The target is a DJ-1/PfpI domain-containing protein from a Nitrospinota bacterium.

Target sequence: MAKNILMVIAPENFRDEELNHPREEFLAKGADITIASTQKGVAAGMLGHKENVDNTLEDVAGKTFDAVVIVGGRGSPTHLWDNALLHDIVRRHLELGKLVCSICLSGAVLAKAGILKGVDATVWKEEDSLKVFSECGAHFIDKPVVVSGNIITGRGPFAAREFGQTIISELVN

Starting minibinder sequence: QLTVDELIEMMDEIAYSMFEEAGIEDEDEMEQLYFNVYVEFAELREKHGGELSDEEKARLIEEATRKVLQ

Here is the predicted structure of the unmutated complex.
Amino acid sequence: MAKNILMVIAPENFRDEELNHPREEFLAKGADITIASTQKGVAAGMLGHKENVDNTLEDVAGKTFDAVVIVGGRGSPTHLWDNALLHDIVRRHLELGKLVCSICLSGAVLAKAGILKGVDATVWKEEDSLKVFSECGAHFIDKPVVVSGNIITGRGPFAAREFGQTIISELVN
Amino acid sequence: QLTVDELIEMMDEIAYSMFEEAGIEDEDEMEQLYFNVYVEFAELREKHGGELSDEEKARLIEEATRKVLQ
Repeated sequence: MAKNILMVIAPENFRDEELNHPREEFLAKGADITIASTQKGVAAGMLGHKENVDNTLEDVAGKTFDAVVIVGGRGSPTHLWDNALLHDIVRRHLELGKLVCSICLSGAVLAKAGILKGVDATVWKEEDSLKVFSECGAHFIDKPVVVSGNIITGRGPFAAREFGQTIISELVN
Repeated sequence: QLTVDELIEMMDEIAYSMFEEAGIEDEDEMEQLYFNVYVEFAELREKHGGELSDEEKARLIEEATRKVLQ
């Protein structure tokens, strides 16, 4: 059966390849993809990719996906890190036994949602993101991709394709 | 117009060459510097305000990389 994947991006300055490369891997395996952001309309990536977003986080909050995948980029601290609705979506999907995934700076979303306490995970390695991991009790692992049960994290853009491959492999076995 | 992947290839060629000239060989250091090149390029692109020619993209990548290597 086709898997249904939610990909969340910031409305500006999401990391282009962290959307595009995992999406390519998901589509190659026949997954259905829903893109959501904090607002509808054109979202602009850091490298100029334009994504037309048809769903807000409010539009998808009551829906259940096989995986929630949070794209990183410089827009994540501004728009995603402290988004309470996104935290609720993350926690609910984990409680339902679904995959919850983040890459790059968006690892801080998972940490701030409270699901990384004592959990091995990776995040873009910089002062602010590592501070969030430490404060939220996450065990930072400096690897391209880390799998901890249903939580899958990618370190950054160079890991984007491996991150996507890992997610879809876990979904389709 | 370059695709995102083609732009990434351009950034790889320019930034990698400049990192090599600066003596950078450590893989972890390279990843950090390269992420910062993307951040600087995105900021320069925003200031530019319009579409960039391929030559302008290359020039801004070089400028971004120089800032990162300072």

All structures and binding effects described here are predicted by computation rather than measured.

The first mutant, D5→H/A42→F, scores below the starting binder, which remains the reference. It removes a negative charge from binder helix 1 and adds an aromatic ring to helix 2. Neither design has a reliable binding pose, so contacts cannot explain the difference.

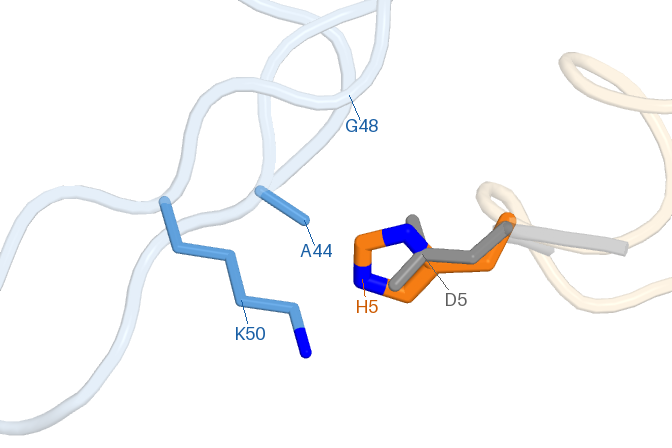
D5→H near target A44, G48 and K50, with the old binder overlaid on the new pose, the old side chain gray, the new one orange and target residues blue. Each close-up shows one of several predicted models, with close polar atoms joined by dashes; the text goes by what most predictions agree on, which may be fewer bonds.

L7→V/F35→H is also predicted to impair binding. It shortens a hydrophobic side chain in helix 1 and puts a smaller, polar ring in helix 2, and the binder's placement stays uncertain.

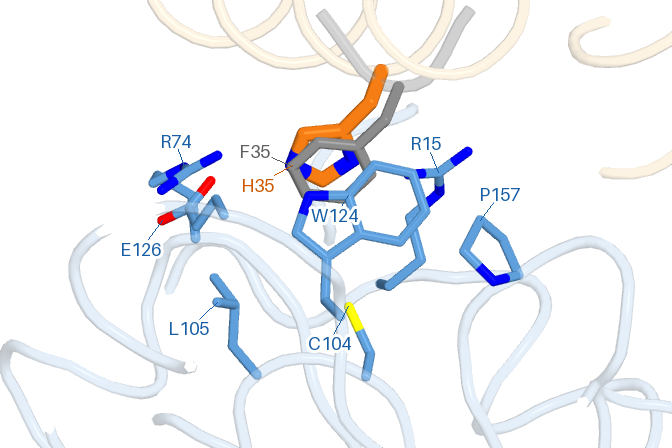
F35→H among target R15, R74, C104, L105, W124 and P157.

For D5→T/I8→K/Y38→W, predicted binding is weaker. Helix 1 becomes more positive and position 38 bulkier, again without a dependable interface to interpret.

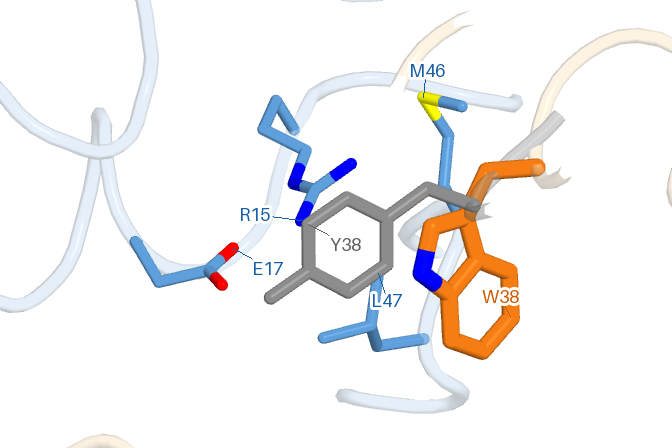
Y38→W beside target R15, E17, M46 and L47.

The predicted effect of I8→F/Y34→L is negative. Adding a ring to helix 1 while removing one from helix 2 leaves the pose unresolved.

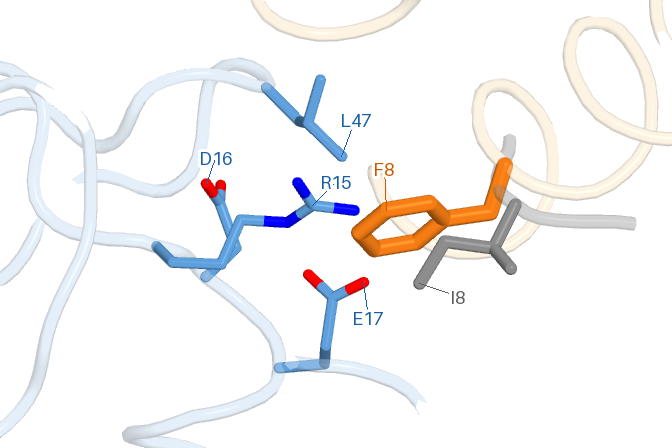
I8→F with target R15, D16, E17 and L47.

I8→V/Y38→V scores far above the starting binder and becomes the reference. A defined pose now appears, with binder V38 resting against target R15, M46 and L47, and V8 grazing target E17 and L47. The larger residues tried at both positions give no clear pose, suggesting that compact side chains let the helices settle onto this surface. Neither substitution can be credited alone.

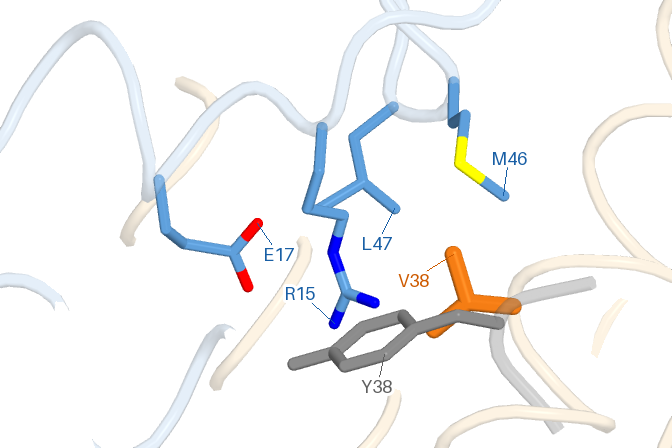
Y38→V beside target R15, E17, M46 and L47.

With E31→D/Q32→M/R45→N, predicted binding is much weaker. Binder D31 still meets target F158, and M32 keeps target W124, but its nonpolar side chain loses the hydrogen bond to the target K125 backbone. N45 gives up arginine's hydrogen bonds to the backbone of target G45, M46 and L47, probably for lack of reach. Binder M11, F35 and V39 also lose packing against target L47, L105 and M46, respectively.

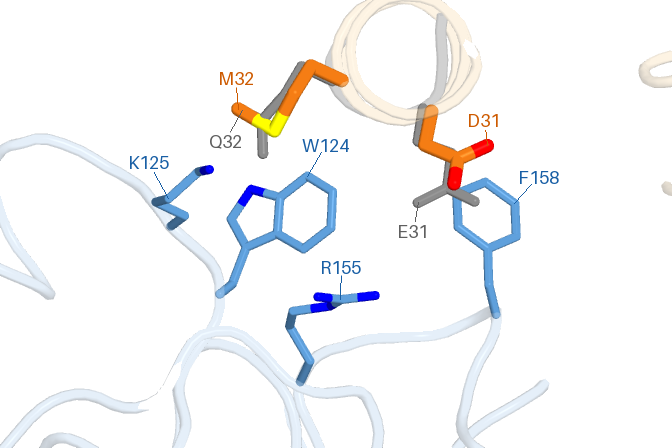
E31→D/Q32→M near target W124, K125, R155 and F158.

V39→Y/R45→Y has a strongly negative predicted effect. Binder Y39 retains target M46 and reaches target R74, and V8 settles against target E17. However, Y45 replaces none of arginine's contacts, and V38 loses target M46. The added packing apparently cannot offset these losses.

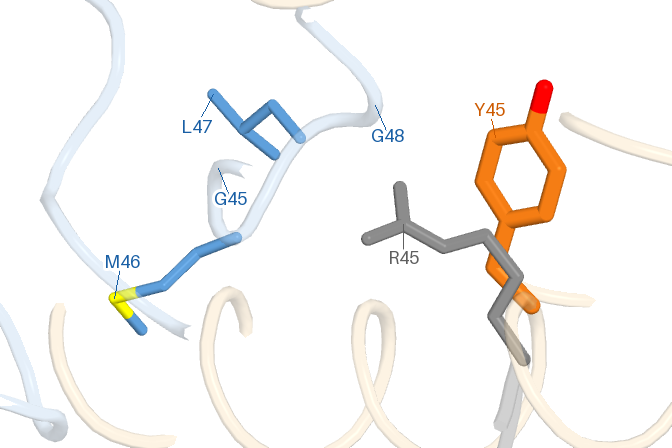
R45→Y alongside target G45, M46, L47 and G48.

E31→D/F41→I scores far below the reference. Binder D31 stays against target F158, I41 loses the ring's faint contact with target M46 and L47, and F35 parts from target L105. These modest changes do not readily explain so large a drop.

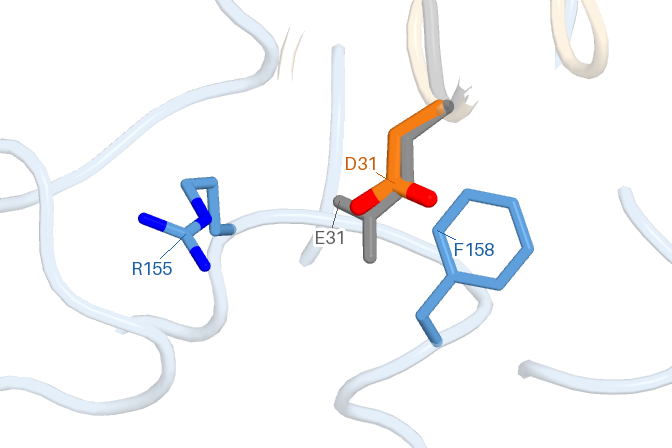
E31→D next to target R155 and F158.

F35→M/R45→L is predicted to impair binding severely. Binder F35 nestles among target C104, L105, W124 and P157, whereas methionine keeps only W124 and P157. Leucine at 45 cannot donate arginine's hydrogen bonds and merely brushes target M46. Binder V38 and V39 also lose their hold on the target M46/L47 patch, suggesting a general loosening of helix 2.

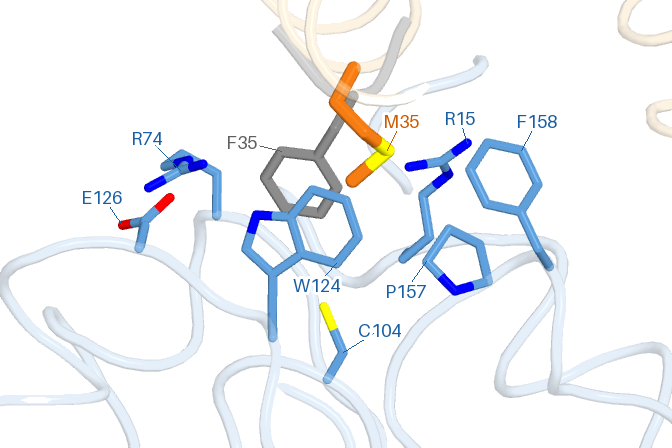
F35→M among target R15, R74, C104, W124 and P157.

Predicted binding is far weaker for D5→Q/F41→N/R45→I, which can no longer be placed reliably. In the reference, binder D5 hydrogen-bonds to target H21, though close to the like charge of target E24, while F41 and R45 face target M46 and L47. Any relief from neutralizing D5 appears outweighed, perhaps by the loss of arginine's hydrogen bonds.

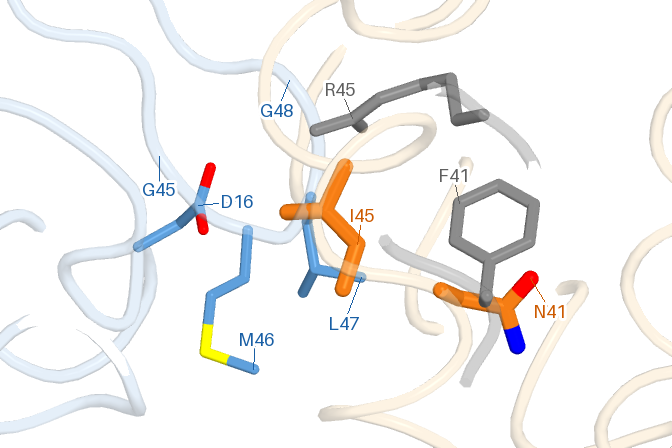
R45→I/F41→N near target D16, G45, M46 and L47, with the mutant overlaid on the reference pose.

The mutant E31→D/Q32→R/A42→D scores far below the reference and also lacks a trustworthy pose. The original binder residues contact target F158, W124 and M46, respectively. Placing a carboxylate against hydrophobic target M46 is a plausible cost, but it cannot be separated from the other substitutions.

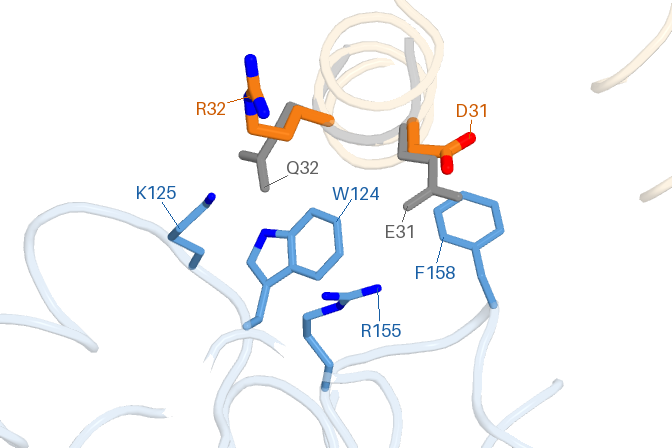
E31→D/Q32→R near target W124, K125, R155 and F158, with the mutant overlaid on the reference pose.

For E31→P/F35→L, the predicted effect is strongly negative, and the binding mode becomes uncertain. Proline lacks a backbone amide hydrogen and may disturb helix 2 where E31 meets target F158. Leucine may also fill the site around target C104 and W124 less well than the phenyl ring.

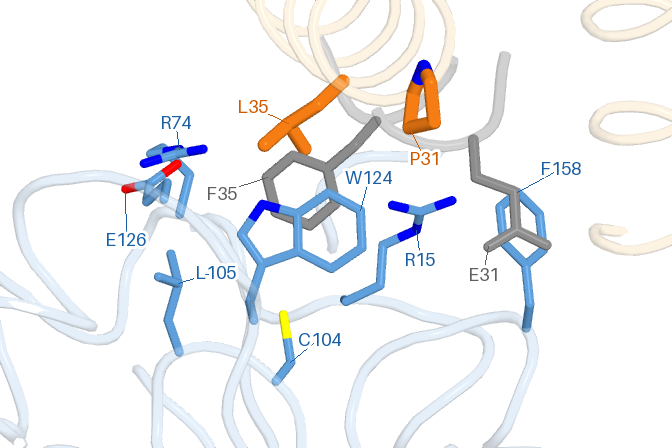
F35→L/E31→P with target C104, L105, W124 and F158.

V4→I/F41→Y is predicted to improve binding, and both substitutions enter the reference. Binder I4 meets the same target residues as valine, D16, L47 and H49, with a slightly larger side chain. Y41 lies against target L47, which phenylalanine only skims, and V8 now packs against target E17. Closer packing around target L47 is a likely explanation, although the individual contributions are unknown.

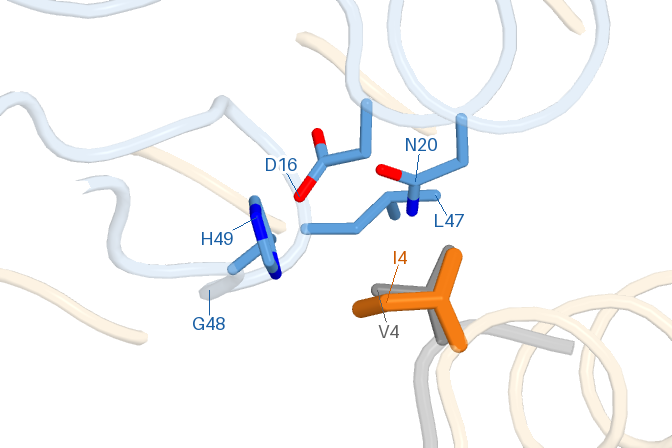
V4→I beside target D16, N20, L47 and H49.

Predicted binding is stronger with S17→T/Y34→E/V39→T, which becomes the reference. Binder E34 keeps tyrosine's contact with target F158 and adds a salt bridge to target R15, despite the nearby negative charge of target E17. T39 trades valine's contact with target M46 for packing and a hydrogen bond with target R74. Binder N36 also gains a hydrogen bond to that arginine, and F35 now touches both arginines, while M11 loses target L47. Position 17 has no lasting target contact before or after, so the gain probably comes from giving the arginines polar partners.

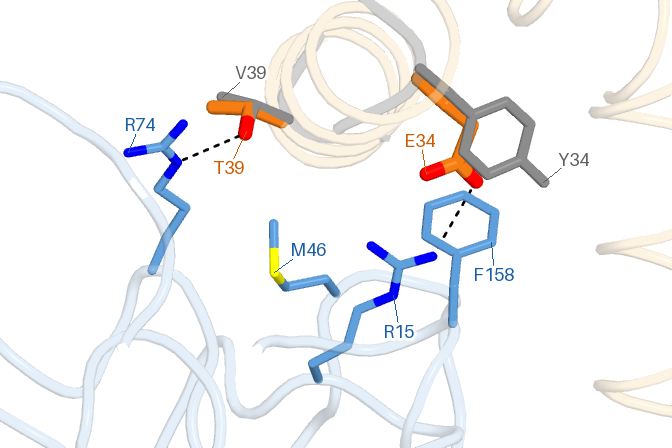
Y34→E/V39→T with target R15, M46, R74 and F158.

Q32→H/G50→D leaves predicted binding essentially unchanged and is not retained. Binder H32 preserves glutamine's packing against target W124 and its hydrogen bond to the target K125 backbone. D50, at a previously unengaged binder loop position, forms a salt bridge with target K50, while binder E46 approaches the like charge of target E12. These electrostatic changes may cancel, or may each matter little.

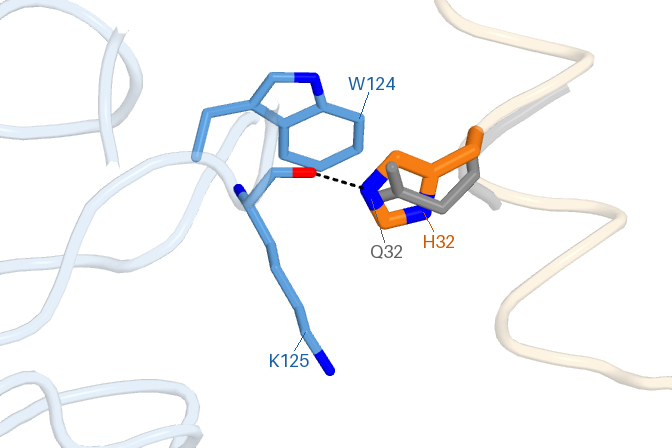
Q32→H next to target W124 and K125.

N36→D/H48→A scores about level with the reference, which is kept. Binder D36 turns the hydrogen bond to target R74 into a salt bridge, M11 regains target L47, and position 48 stays out of the interface. The added charge may offer little because the arginine already has polar partners.

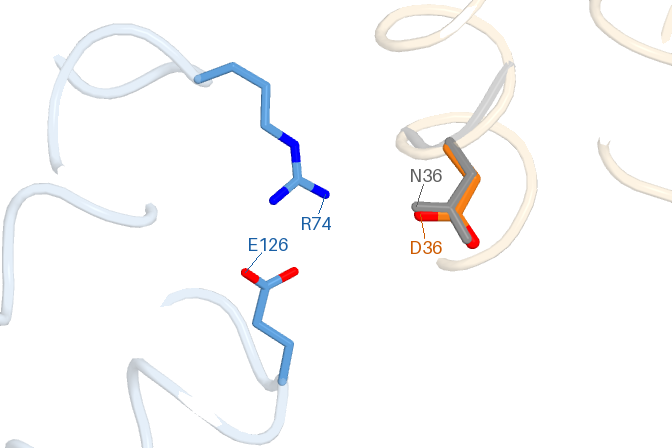
N36→D next to target R74 and E126.

The best design carries V4→I/I8→V/S17→T/Y34→E/Y38→V/V39→T/F41→Y. Its predicted binding is far stronger than that of the starting binder, and its interface is modelled with confidence.

Final sequence: QLTIDELVEMMDEIAYTMFEEAGIEDEDEMEQLEFNVVTEYAELREKHGGELSDEEKARLIEEATRKVLQ

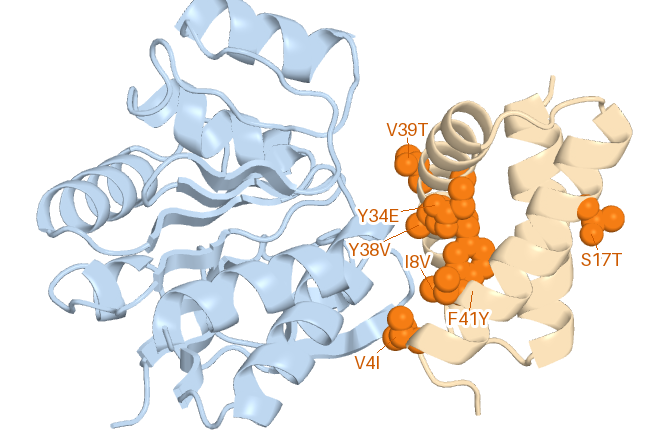
The final complex, with the target pale blue, the binder pale orange and side chains that differ from the start as orange spheres.

The predictions favor a binder that lays helix 2 across the site, supported by the start of helix 1. Around target M46 and L47, they favor compact binder residues at V38 and A42, with I4, L7 and Y41 packing against target L47 and a small V8 against target E17. Binder F35 supplies an aromatic ring among target C104, L105, W124 and P157, and E31 rests against target F158. Polar partners complete the interface: an acid at binder 34 for target R15, hydrogen-bond acceptors at 36 and 39 for target R74, a donor such as glutamine or histidine at 32 for the target K125 backbone, and D5 for target H21.

The predictions disfavor mutants with bulky residues at binder 8, 38 or 39, histidine, methionine or leucine at 35, aspartate or proline at 31, isoleucine or asparagine at 41, or a large or charged residue at 42. Every mutant replacing binder R45 scores far below its reference, so keeping it is prudent, although its backbone hydrogen bonds are not among the final design's steady contacts. Because every mutant combines substitutions, these preferences for individual positions remain inferences.